A minibinder for a Sphingobacteriaceae XRE-family transcriptional regulator

The target was a Sphingobacteriaceae transcriptional regulator with an XRE-family helix-turn-helix domain.

Target sequence: MYANNPTIKFQICLPFVAMADKKDIFLVSFGKHLKEIREGKKVRSGKSISLRKLEQLSNVDFSQIHKIEIGQSAPSLTTLNSLATGLDITLAELVTFNVER

Starting binder: MSKKEKKEKEAEEILEEYFQLFVESLESGEDPLKAMASNLKNAIIDLRELAESEEDKKKYRKKIKEFAKEMVIEMVKFKEEKEKEAAQ

All structures and binding changes here were computed predictions, not experimental observations.

Trial 1 mutated the binder's glutamate 17 to arginine and serine 25 to leucine, both in helix 1, and predicted affinity went sharply down. Position 17 traded its salt bridge with target Arg52 for one with Glu55, while Leu25 packed against target His66. The binder shifted, and its Tyr18 slid from target Leu51 and Arg52 toward Phe62. That displacement may have outweighed the new contacts.

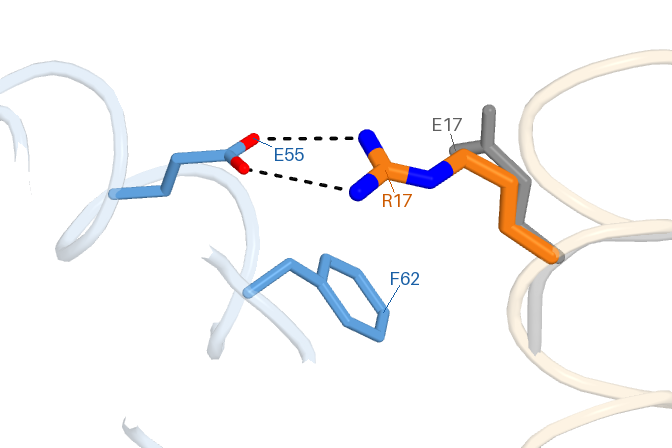
Glutamate 17 to arginine near target Glu55 and Phe62, with the old side chain gray, the new one orange and target residues blue. In every panel, a dashed line is a polar contact in that particular model; the text counts only contacts that most of the models share.

In trial 2 the change was serine 28 to alanine, in helix 1. The binder's modelled hold tightened, and this became the running best. Both side chains only grazed target Ile70 and Gln72, while binder Glu30 left target Lys35 for Ile70. Alanine favors helices more than serine does, which may have helped, but the contacts gave no clear explanation.

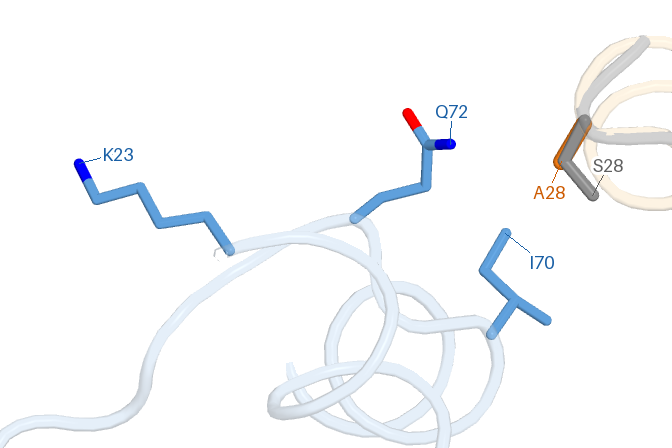
Serine 28 to alanine near target Lys23, Ile70 and Gln72.

The trial 3 variant, leucine 21 to glutamine with glutamate 30 to leucine, showed much poorer predicted binding. Gln21 still lay against target Phe62 and His66, but the pose shifted and its backbone hydrogen bond to His66 disappeared. Leu30, in the loop, kept the contact with target Ile70. A polar amide probably suited the aromatic patch poorly, though neither mutation was tested alone.

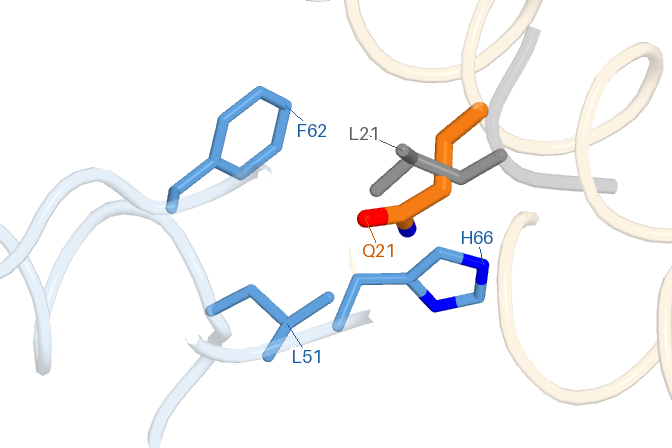
Leucine 21 to glutamine near target Leu51, Phe62 and His66.

Trial 4 paired glutamate 17 to arginine with glutamate 27 to leucine, and predicted affinity fell. Leu27 found a new contact with target Leu14. Arg17 again reached target Glu55, but also sat close to the like-charged Arg52. Binder Tyr18 slid as in trial 1, suggesting that the shared arginine displaced helix 1.

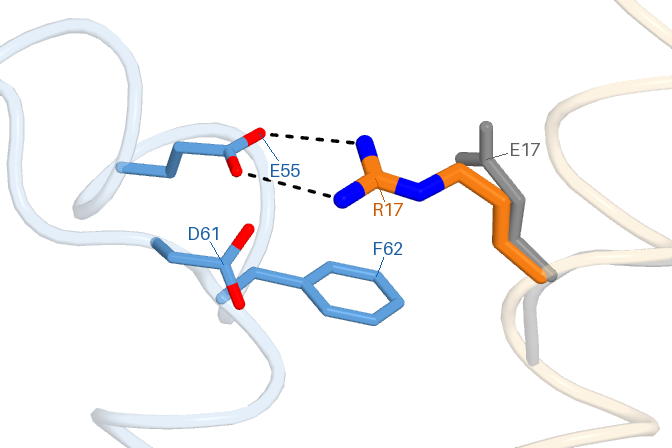
Glutamate 17 to arginine near target Glu55, Asp61 and Phe62.

The changes in trial 5 were isoleucine 14 to tyrosine and aspartate 46 to asparagine. The modelled hold was far looser, and the binder could not be placed reliably. Both original residues had packed against target Arg52, and Asp46, in helix 2, had also formed a salt bridge with it and a hydrogen bond to Ser50. Added bulk, lost charge or both could have been responsible.

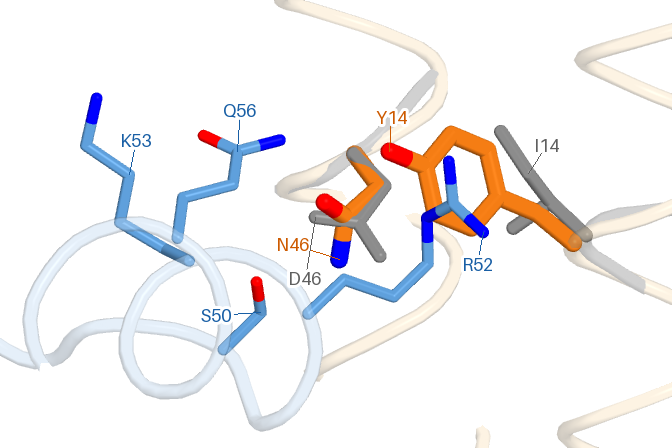
Isoleucine 14 to tyrosine and aspartate 46 to asparagine, overlaid on the earlier pose near target Ser50, Arg52 and Lys53.

The glutamate 16 to glutamine variant of trial 6 showed essentially unchanged predicted binding. Glu16, in helix 1, had made no lasting target contact. Gln16 touched target Phe10 and hydrogen-bonded to the backbone of Gln11, but these contacts near the target's N-terminus apparently added little.

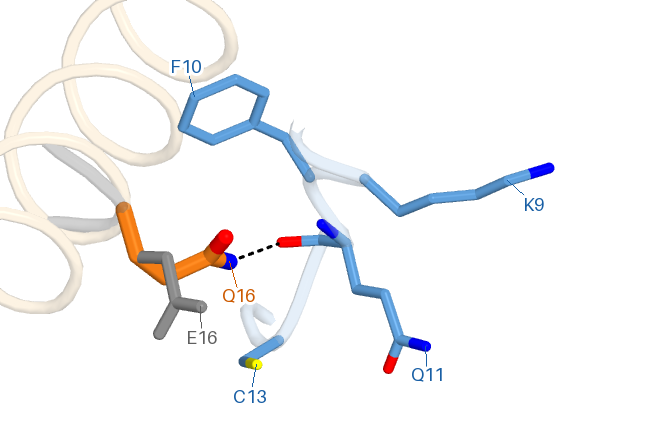
Glutamate 16 to glutamine near target Phe10 and Gln11.

Trial 7 mutated alanine 28 to histidine, and predicted affinity stayed about level. The larger ring packed against target Ile70 and Gln72, which alanine had only brushed. It also hydrogen-bonded to Gln72, and its backbone to target Lys23. There was room here, but filling it brought no evident benefit.

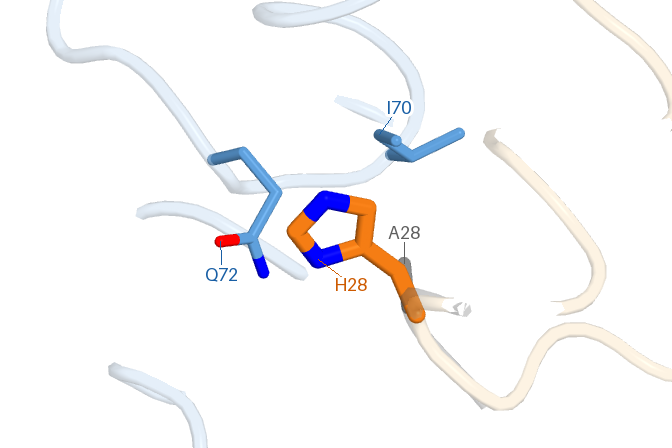
Alanine 28 to histidine near target Ile70 and Gln72.

In trial 8 the change was isoleucine 45 to lysine, in helix 2, and the modelled hold loosened. Lysine kept the packing against the target loop of Ser48, Ile49 and Ser50 and added a hydrogen bond to Ser48, but the pose shifted. The loop probably preferred a hydrophobic partner to a charged one.

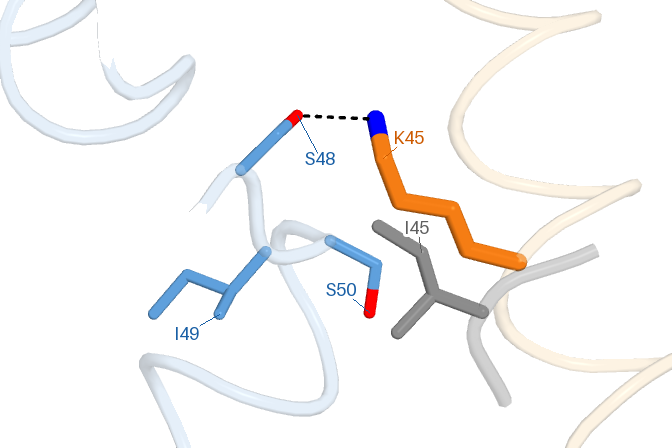
Isoleucine 45 to lysine near target Ser48, Ile49 and Ser50.

The trial 9 variant, isoleucine 14 to leucine with leucine 21 to alanine, showed poorer predicted binding. Both positions kept their target partners. Elsewhere, binder Asn42 lost its hydrogen bond to the backbone of target Leu51, and binder Ile45 lost touch with target Ile49. Alanine may have underfilled the space beside target Phe62, though Leu14 could also have contributed.

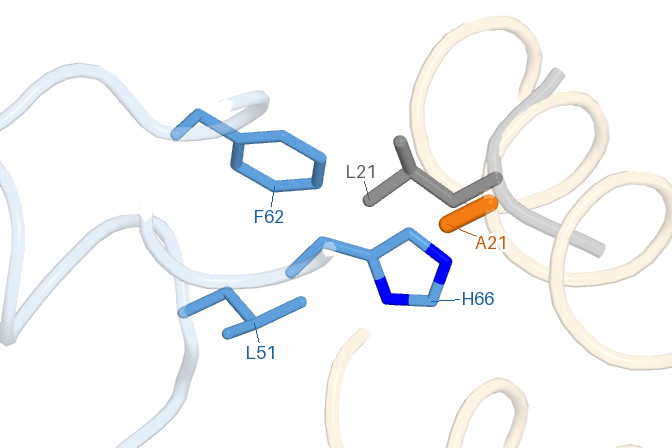
Leucine 21 to alanine near target Leu51, Phe62 and His66.

Trial 10 combined tyrosine 18 to valine with serine 38 to glutamate, and predicted affinity dropped steeply as the binder took a different pose. Tyr18 had packed against target Leu51 and Arg52 and hydrogen-bonded to the Arg52 backbone, whereas the short, nonpolar valine scarcely reached Arg52. In helix 2, Glu38 turned a hydrogen bond with target Lys35 into a salt bridge but approached the like-charged Glu39. Either mutation could have unseated the binder.

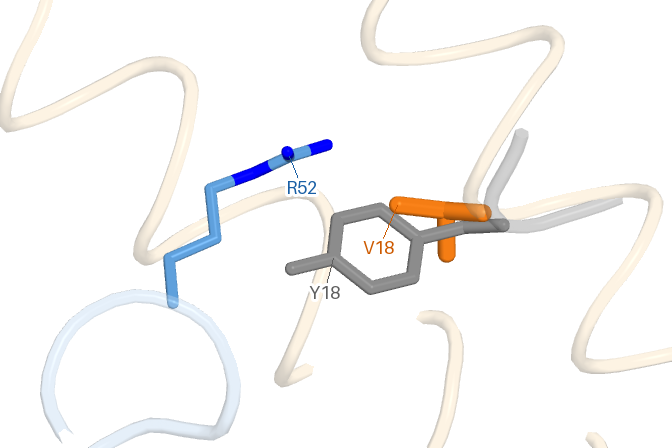
Tyrosine 18 to valine near target Arg52.

The changes in trial 11 were leucine 21 to valine and isoleucine 45 to leucine. The modelled hold tightened, and both were carried forward with Ala28 as the running best. Val21 lost the backbone hydrogen bond to target His66 but packed against Leu51 as well as Phe62 and His66, while Leu45 kept the loop contacts. In the shifted pose, binder Tyr18 met target Phe62 and binder Glu24 hydrogen-bonded to His66. The pair seemed to seat the helices better, though their separate shares were unknown.

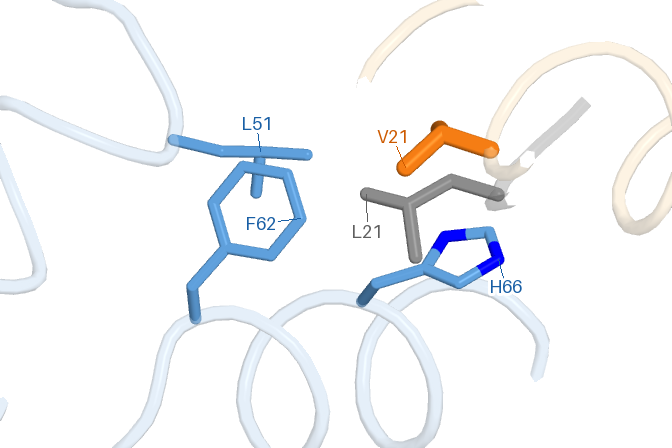
Leucine 21 to valine near target Leu51, Phe62 and His66.

The trial 12 variant, valine 21 to leucine with aspartate 46 to proline, showed far poorer predicted binding and no dependable placement. Leu21 had been accommodated earlier, so proline was the likelier cause. It could not reproduce the hydrogen bond from Asp46 to target Ser50, and it tends to break helices.

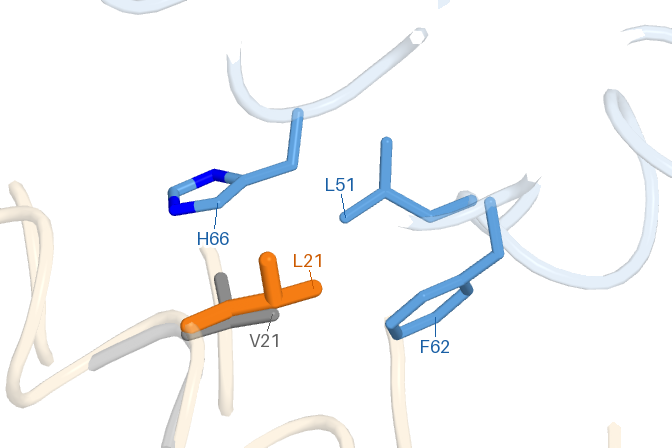
Valine 21 to leucine, overlaid on the earlier pose near target Leu51, Phe62 and His66.

Trial 13 mutated glutamate 17 to alanine, and predicted affinity was roughly flat. In the running best, Glu17 no longer formed a salt bridge with target Arg52 and only packed against Phe62. Alanine kept that contact, so the acid appeared dispensable.

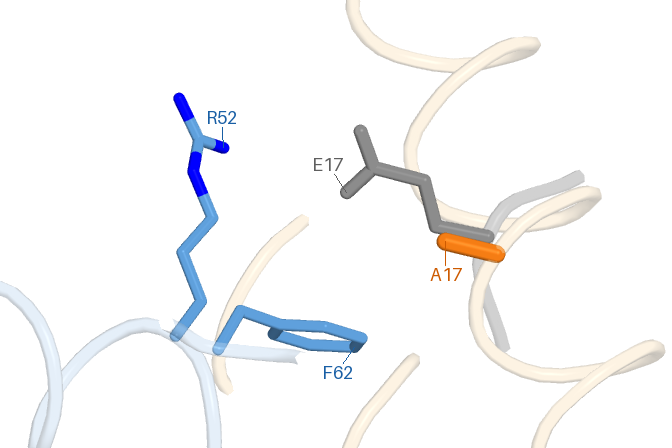
Glutamate 17 to alanine near target Arg52 and Phe62.

In trial 14 the changes were serine 25 to asparagine and aspartate 46 to tyrosine. The modelled hold was much looser, and the binder's position was uncertain. Ser25 had only skimmed target His66 and Ile70, whereas Asp46 had engaged Ser50 and Arg52. A bulky, uncharged ring at position 46 was the more plausible cause, though it was not isolated.

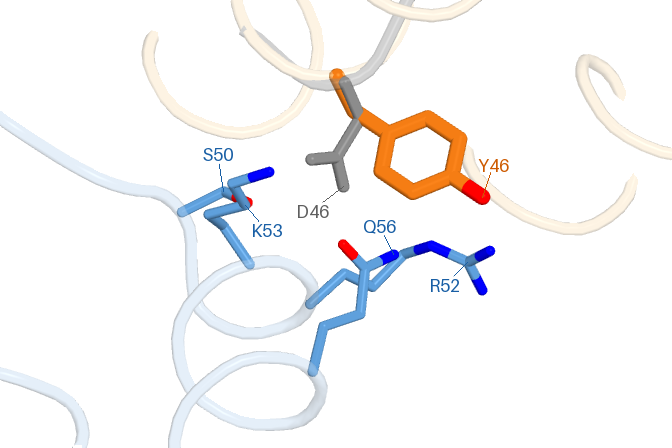
Aspartate 46 to tyrosine, overlaid on the earlier pose near target Ser50, Arg52 and Lys53.

The glutamate 16 to glutamine variant, rebuilt on the newer running best in trial 15, showed little change in predicted binding. Gln16 again met target Phe10 and Gln11, and binder Leu15, Phe19 and Gln20 gained contacts along the same stretch, apparently to little effect.

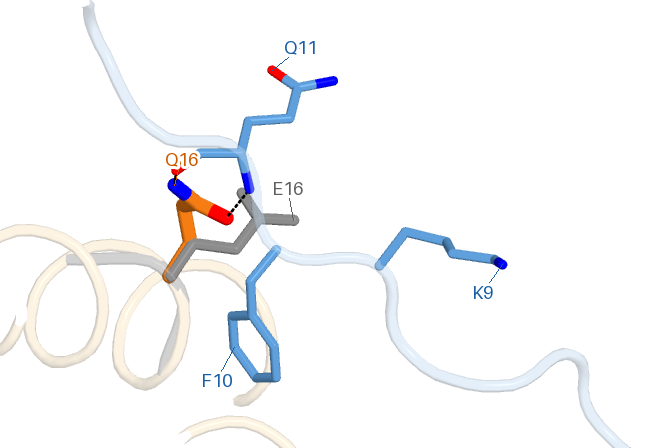
Glutamate 16 to glutamine near target Lys9, Phe10 and Gln11.

Trial 16 paired glutamate 16 to glutamine with valine 23 to alanine, and predicted affinity held about steady. Neither original residue had consistently touched the target. Gln16 made its earlier contacts and Ala23 met target Ile12, again suggesting that this segment offered little.

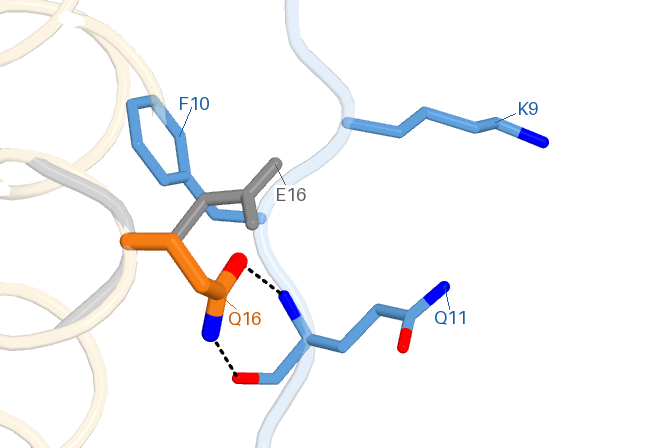
Glutamate 16 to glutamine beside target Lys9, Phe10 and Gln11.

The changes in trial 17 were alanine 28 to serine and leucine 45 to aspartate, and the modelled hold loosened. Ser28 kept the contact with target Ile70, but the short, charged Asp45 lost the target loop altogether. Binder Ser38 and Asn42 also lost hydrogen bonds to target Lys35 and Leu51. Helix 2 probably missed its hydrophobic contact, although reversing trial 2 may have cost something too.

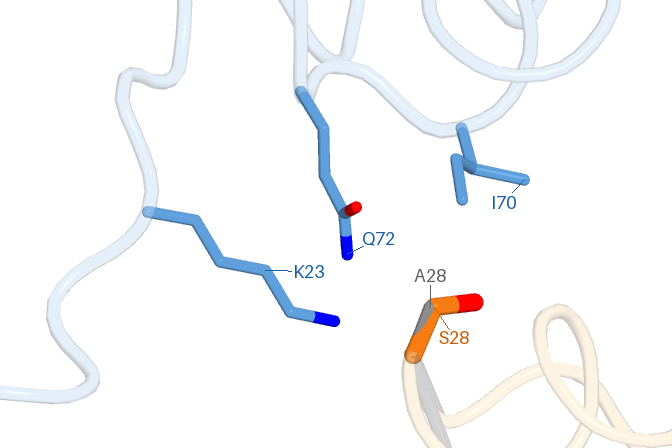
Alanine 28 to serine near target Lys23, Ile70 and Gln72.

The best design overall came from trial 11 and carried Val21, Ala28 and Leu45. Its interface was confidently modelled, and it was predicted to bind far better than the start.

Final binder: MSKKEKKEKEAEEILEEYFQVFVESLEAGEDPLKAMASNLKNAILDLRELAESEEDKKKYRKKIKEFAKEMVIEMVKFKEEKEKEAAQ

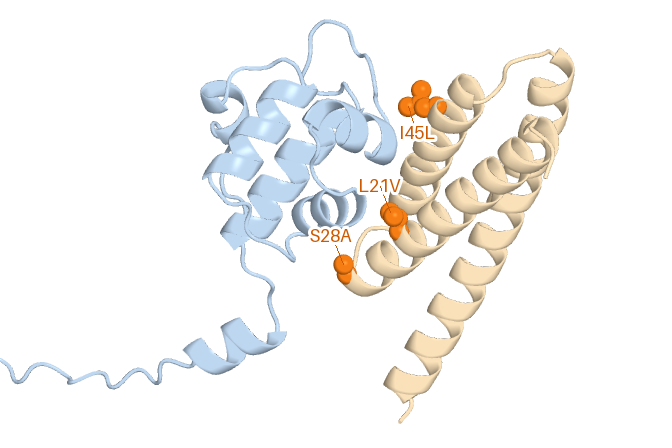
The final complex, with the target pale blue, the binder pale orange and side chains that differ from the start as orange spheres.

For this target, the predictions favored covering its Leu51, Phe62 and His66 with a tyrosine at binder position 18 and a medium-sized hydrophobic residue at 21. They also favored a hydrophobic residue at 45 against the target's Ser48 to Ser50 loop, and alanine over serine at 28, where histidine did about as well. Around these, the best design kept binder Glu10, Ile14 and Asp46 against target Arg52, binder Glu49 paired with target Lys53, and hydrogen bonds from binder Glu24, Ser38 and Asn42.

The predictions argued against either charge at binder position 45. They also disfavored arginine at 17, valine at 18, glutamine or alanine at 21 and the replacements for Asp46, though each of these was tested only alongside another mutation. Extra contacts with the target's N-terminal segment brought no clear predicted gain.